A lone tyrosine is the only aromatic residue in a mostly helical site on the TrmB N-terminal domain-containing transcription regulator from Candidatus Naiadarchaeales. The rest of the site mixes aliphatic side chains with charged and polar ones.

Target sequence: MKEHVEYLQNLGLTEYQSRALIVLFAKRELSAEEICKFSGIPQTKIYQVMNTLRDKELIECTISKPRIYRCAEPLEVLNTLIQKVMKRLEWLKNAKRDQIKKIKAIDLQVVTKEKVHPMFNTDLEIEA

The starting design, a 63-residue minibinder: SGPIAEMMRFLNRSERKEYVFVLFMQYMENRGEGLSMEEILSELDPEDQRLFLRYVALFEEDQ

All structures and binding outcomes here are computed predictions, and none has been measured. The starting design has no reliably predicted position on the target. Every mutation is in the binder, and each mutant is made from, and compared with, the best design so far.

## Mutant 1: L11I

With L11I, predicted affinity decreases. The mutation moves a branch closer to the backbone in the loop after the binder's first helix. Neither version settles convincingly on the target, so no contacts explain the difference. Leu11 stays in the binder.

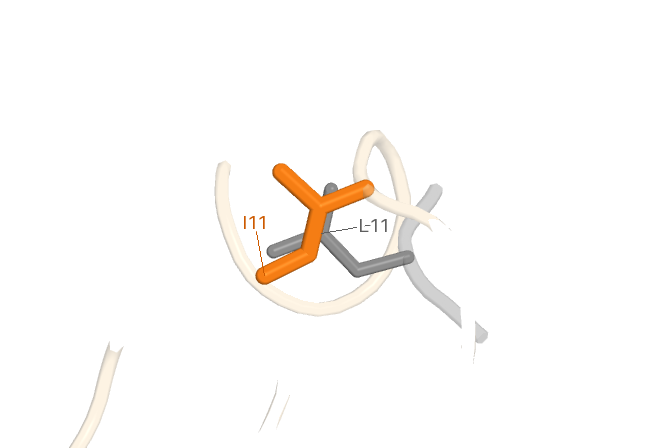
L11I, with the old binder laid onto the new pose and no target residue near enough to draw; close-ups show the old side chain in gray, the new one in orange and target residues in blue. These views use one predicted model apiece and draw its polar contacts as dashes; the text follows the consensus of the predictions, so the two can differ.

## Mutant 2: E18Q

E18Q raises predicted affinity greatly. The binder now has a defined pose, in which Gln18, on its second helix, packs against target Val85 and hydrogen bonds to target Arg88 and the backbone of target Asn10. An amide can both donate and accept hydrogen bonds, whereas a charged glutamate only accepts them and is costlier to bury. That probably suits a spot between a backbone group, an arginine and a valine. This mutant becomes the best design so far.

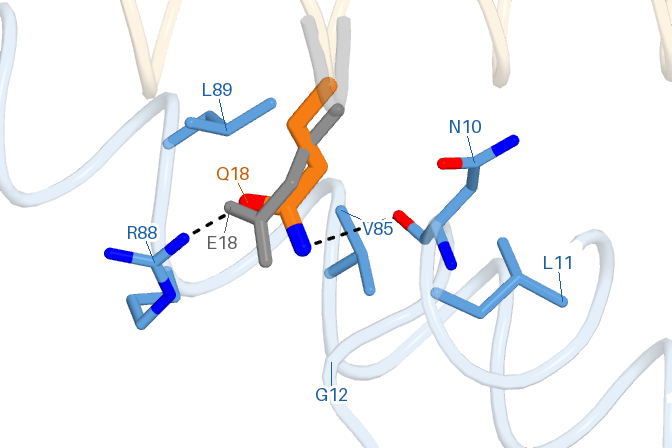
E18Q among target Asn10, Leu11, Gly12, Val85, Arg88 and Leu89.

## Mutant 3: E6I/E15F/M25L

The E6I/E15F/M25L mutant is expected to be a much weaker binder. Before the change, binder Glu15 forms a salt bridge with target Lys96 and packs against Leu89 and Leu92. Binder Met25 rests on target Ile82, and binder Glu6 grazes target Lys93 and Arg97. Afterward, no dependable pose remains. Removing acids from beside a basic surface is a plausible cause, though the three mutations cannot be separated.

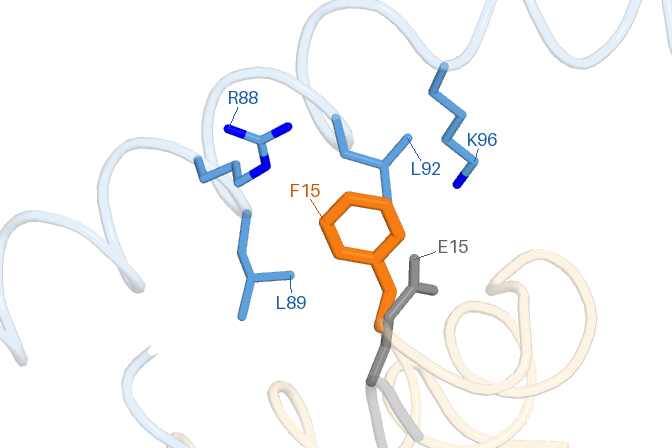
E15F with target Arg88, Leu89, Leu92 and Lys96.

## Mutant 4: E15Q/V22F/D62K

For E15Q/V22F/D62K, predicted affinity is far lower. Binder Gln15 lacks the charge for the salt bridge to target Lys96, and Phe22 puts a large ring where a valine fits against target Val85 and Met86. Lys62, in the binder's fourth helix, replaces an aspartate close to the like charge of target Glu3. Any electrostatic relief there is not enough, and the binding mode becomes uncertain.

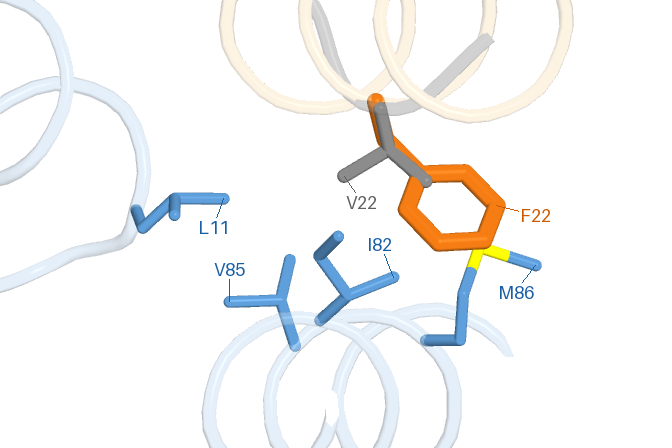
V22F, laid onto the earlier pose, with target Leu11, Ile82, Val85 and Met86.

## Mutant 5: N12I/Q18W/D62H

The predicted effect of N12I/Q18W/D62H is strongly negative. The model can no longer place the binder with confidence. Trp18 is a natural suspect, since its bulky ring is unlikely to reproduce the glutamine's hydrogen bonds to target Asn10 and Arg88. However, binder Asn12, which brushes target Lys96, and binder Asp62, near target Glu3, change at the same time and may share the blame.

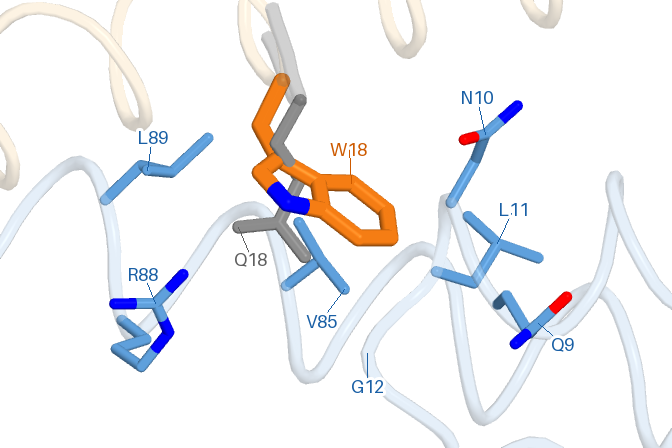
Q18W, laid onto the earlier pose, with target Gln9, Asn10, Leu11, Gly12, Val85, Arg88 and Leu89.

## Mutant 6: D62Y

D62Y is predicted to be harmful. It removes the binder's negative charge beside target Glu3, but the tyrosine finds no lasting contact with the target. The contacts do not explain the decline, and they show that an apparent charge conflict is not always worth removing.

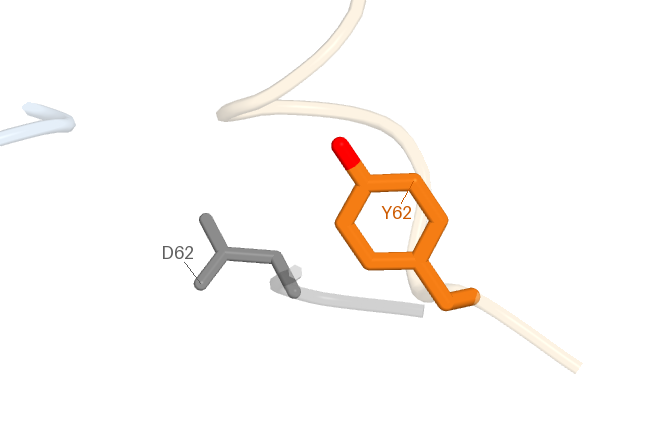
D62Y, with the old binder laid onto the new pose and no target residue close enough to draw.

## Mutant 7: N12L

Predicted affinity falls sharply with N12L. Binder Asn12 only skims target Lys96, yet with leucine in its place the whole pose becomes unreliable. So faint a contact hardly accounts for this. Asparagine may instead help shape the loop between the binder's first two helices, a role for which both leucine and the isoleucine of mutant 5 would be poorly suited.

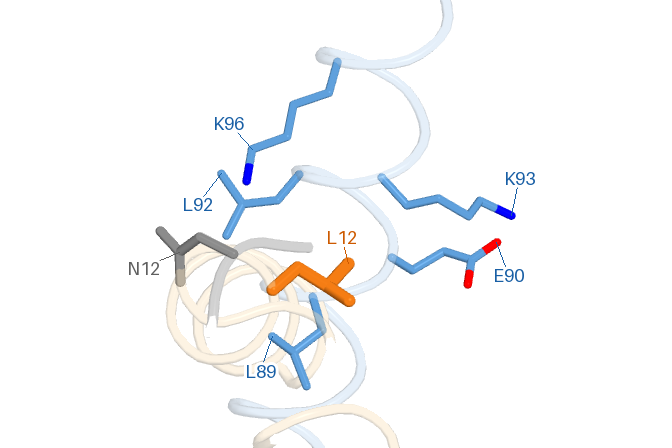
N12L, laid onto the earlier pose, with target Leu89, Glu90, Leu92, Lys93 and Lys96.

## Mutant 8: Y55L

Y55L gives a much lower predicted affinity. In the binder's fourth helix, Tyr55 lightly touches target Asn10, and the leucine just reaches target Tyr7. The larger changes are elsewhere: binder Gln18 loses its hydrogen bond to the Asn10 backbone and its packing on Val85, while binder Val22 gains contact with target Ile82. The tyrosine may therefore help hold the second helix in position.

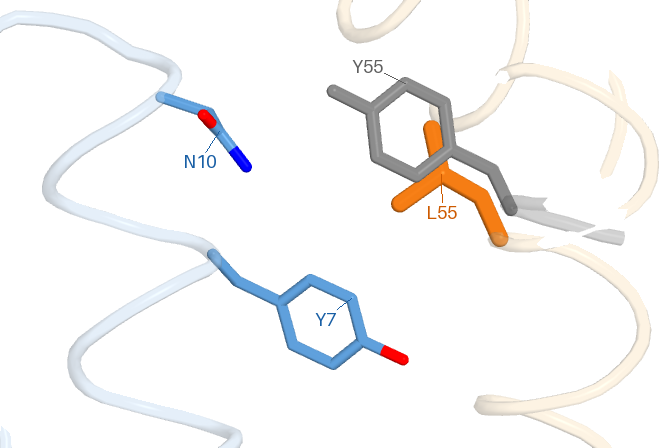
Y55L beside target Tyr7 and Asn10.

## Mutant 9: E15D

With E15D, predicted affinity increases by a large margin. The side chain, early in the binder's second helix, keeps its charge but is one carbon shorter. Its salt bridge switches from target Lys96 to Arg88, and it stays against Leu89 while leaving Leu92. Binder Met25 gains packing on target Tyr7, whereas binder Phe10 loses a backbone hydrogen bond to Lys96 and binder Val22 leaves Val85.

The shorter acid seems to favor a different seating of the helix, with Asp15 and Gln18 both engaging target Arg88. E15D joins E18Q in the best design so far.

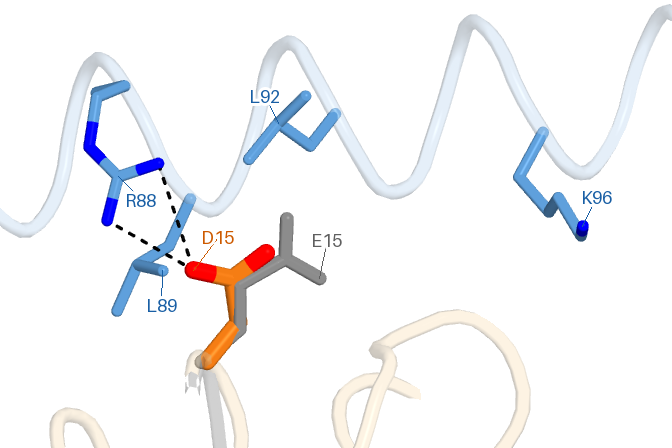
E15D with target Arg88, Leu89, Leu92 and Lys96.

## Mutant 10: F59Y

F59Y is predicted to be harmless, with affinity about unchanged. Either ring, in the binder's fourth helix, makes only glancing contact with target Tyr7, so the added hydroxyl appears to matter little. A new hydrogen bond from binder Glu29 to target Asn79 brings no clear benefit, and Phe59 is retained.

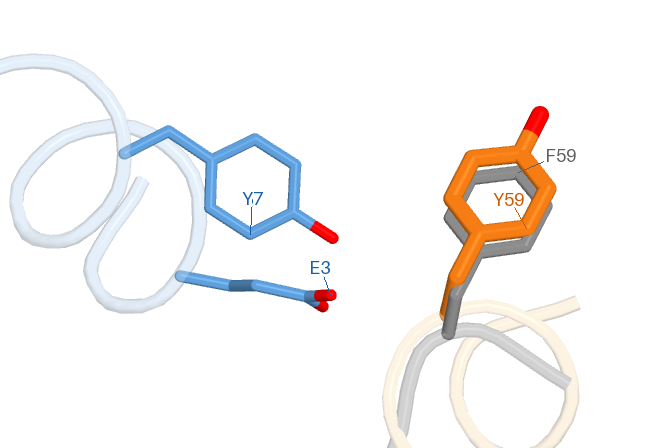
F59Y near target Glu3 and Tyr7.

## Mutant 11: F10Q

F10Q is expected to make a far weaker binder. Phe10, on the binder's first helix, lies against target Lys93, Lys96, Arg97 and Ile100. Glutamine keeps only Lys93, and binder Met25 also loses its packing on target Tyr7. Lysine and arginine have long hydrocarbon stems, so this charged patch probably offers a nonpolar bed that a broad ring covers better than an amide.

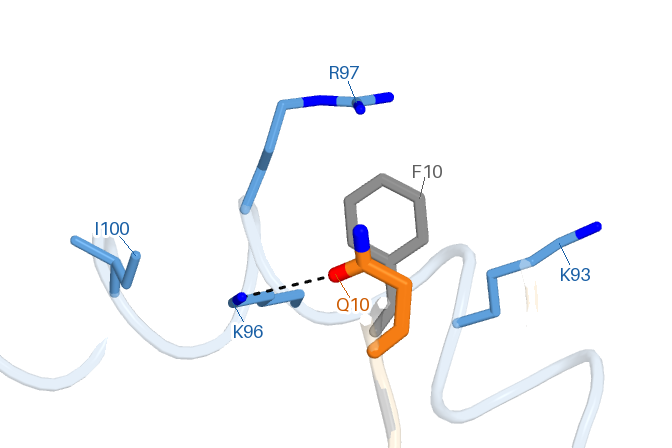
F10Q with target Lys93, Lys96, Arg97 and Ile100.

## Mutant 12: D15N/Q18R/E29D

D15N/Q18R/E29D has a large negative predicted effect. No trustworthy pose survives these changes along the binder's second helix. Asn15 cannot form the salt bridge to target Arg88, and Arg18 brings a positive charge to where glutamine hydrogen bonds with that same arginine. Asp29 shortens a side chain that barely reaches target Leu75 and Asn79. Disruption around Arg88 is a likely explanation, but no single mutation is isolated.

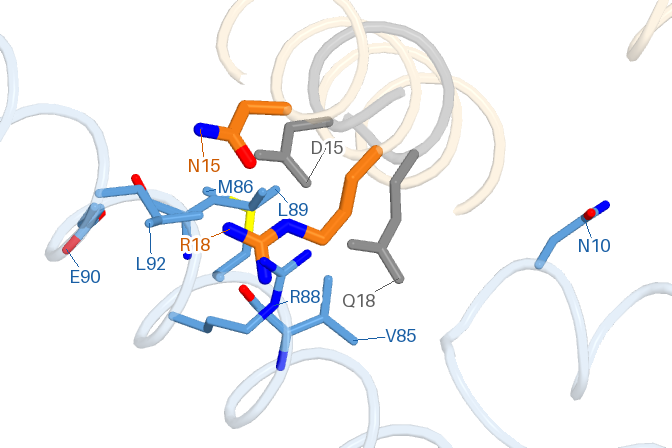
Q18R and D15N, laid onto the earlier pose, with target Asn10, Val85, Met86, Arg88, Leu89, Glu90 and Leu92.

## Mutant 13: F24M/L51A/L58K

Predicted affinity is higher for F24M/L51A/L58K. Binder position 24, in the second helix, grazes target Tyr7 before and after, and position 51, in the fourth, has no consistent target contact either way. Binder Lys58, unlike the leucine, just reaches target Glu3, Glu6 and Tyr7, where the acids could suit its charge.

Farther away, binder Glu6 gains packing and a salt bridge with target Lys93, and binder Leu11 also packs against that lysine. The benefit may thus be partly indirect, and no one mutation can take the credit. All three are carried into the best design so far.

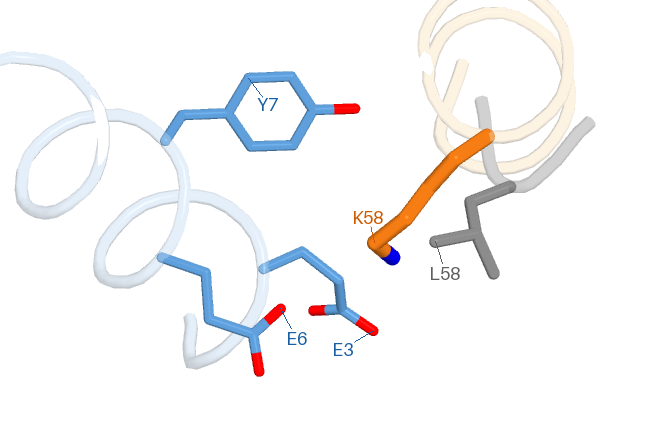
L58K near target Glu3, Glu6 and Tyr7.

## Mutant 14: R9E/F10V/F59A

R9E/F10V/F59A lowers predicted affinity. Binder position 9 has no stable target contact with either charge. Binder Val10 holds on to target Lys93 and Lys96 but misses Arg97 and Ile100, and Ala59 only brushes target Tyr7, against which Phe59 packs in the best design so far. Binder Glu6 and Leu11 also lose their hold on Lys93. The result fits a need for a large side chain at position 10, though the other mutations may contribute.

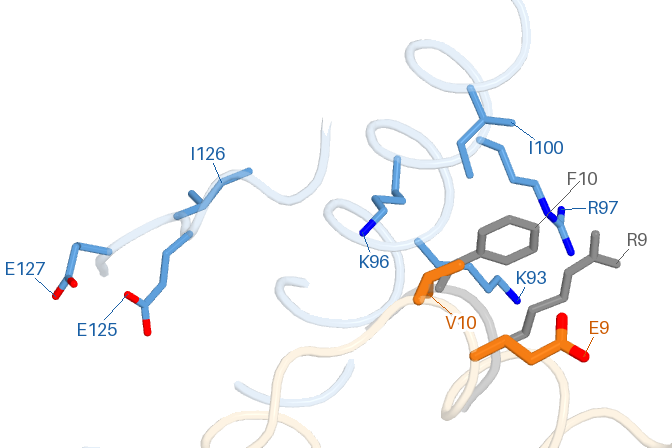
F10V and R9E with target Lys93, Lys96, Arg97, Ile100, Glu125, Ile126 and Glu127.

## Mutant 15: F21I

F21I is predicted to be very harmful. Phe21, in the binder's second helix, packs against target Tyr7, Asn10 and Leu11, while isoleucine reaches only Asn10. Packing is also lost between binder Glu6 and target Lys93, binder Gln26 and target Ile82, and binder Asp62 and target Glu3. Hydrophobicity alone appears insufficient, and the ring's size and flat shape may steady the whole interface.

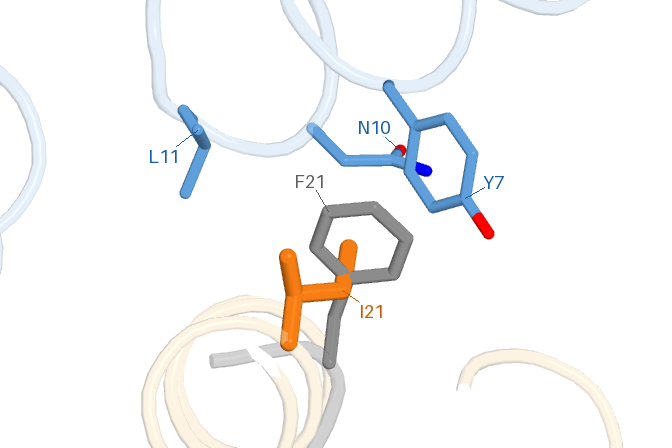
F21I against target Tyr7, Asn10 and Leu11.

## Mutant 16: F21S

With F21S, predicted affinity drops steeply. Small, polar serine cannot cover the surface of target Tyr7, Asn10 and Leu11 as the binder's phenylalanine does, and the complex has no convincing pose. As with isoleucine, the likely cause is lost aromatic packing.

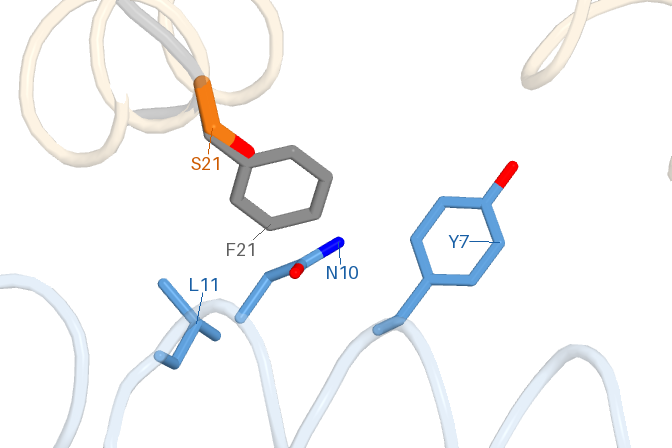
F21S, laid onto the earlier pose, with target Tyr7, Asn10 and Leu11.

## What the predictions favor

The best design overall is mutant 13, which carries E15D/E18Q/F24M/L51A/L58K. Its interface is confidently modelled, and it is expected to be a much stronger binder than the starting design.

Final sequence: SGPIAEMMRFLNRSDRKQYVFVLMMQYMENRGEGLSMEEILSELDPEDQRAFLRYVAKFEEDQ

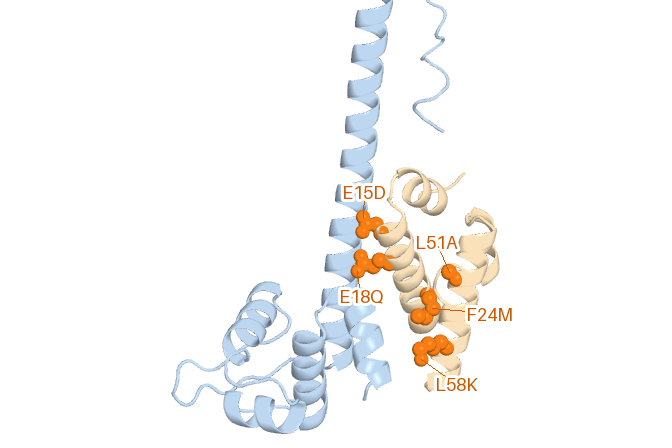
The final complex, with the target in pale blue, the binder in pale orange and the side chains that differ from the start as orange spheres.

The predictions favor a polar pair at target Arg88: a short acid at binder position 15 for the salt bridge, and a neutral amide at 18 that also reaches the target's Asn10 backbone. They favor a phenylalanine on either side of this pair, with binder Phe21 on target Tyr7, Asn10 and Leu11, and binder Phe10 across target Lys93, Lys96, Arg97 and Ile100.

Supporting contacts are less well tested. Binder Met7, Leu11, Tyr19 and Val22 provide nonpolar cover along the target helix around Met86 and Leu89, and binder Glu6 pairs with target Lys93 and Arg97. Binder Met25, Phe59 and Asp62 gather around target Tyr7, with Asp62 hydrogen bonding to it.

The changes to avoid, by these predictions, are smaller or polar replacements for binder Phe10 and Phe21, glutamate at 18, and aliphatic residues at 12. Binder Tyr55 and Asp62 are also best kept, since a faint or seemingly awkward contact does not make a residue safe to replace.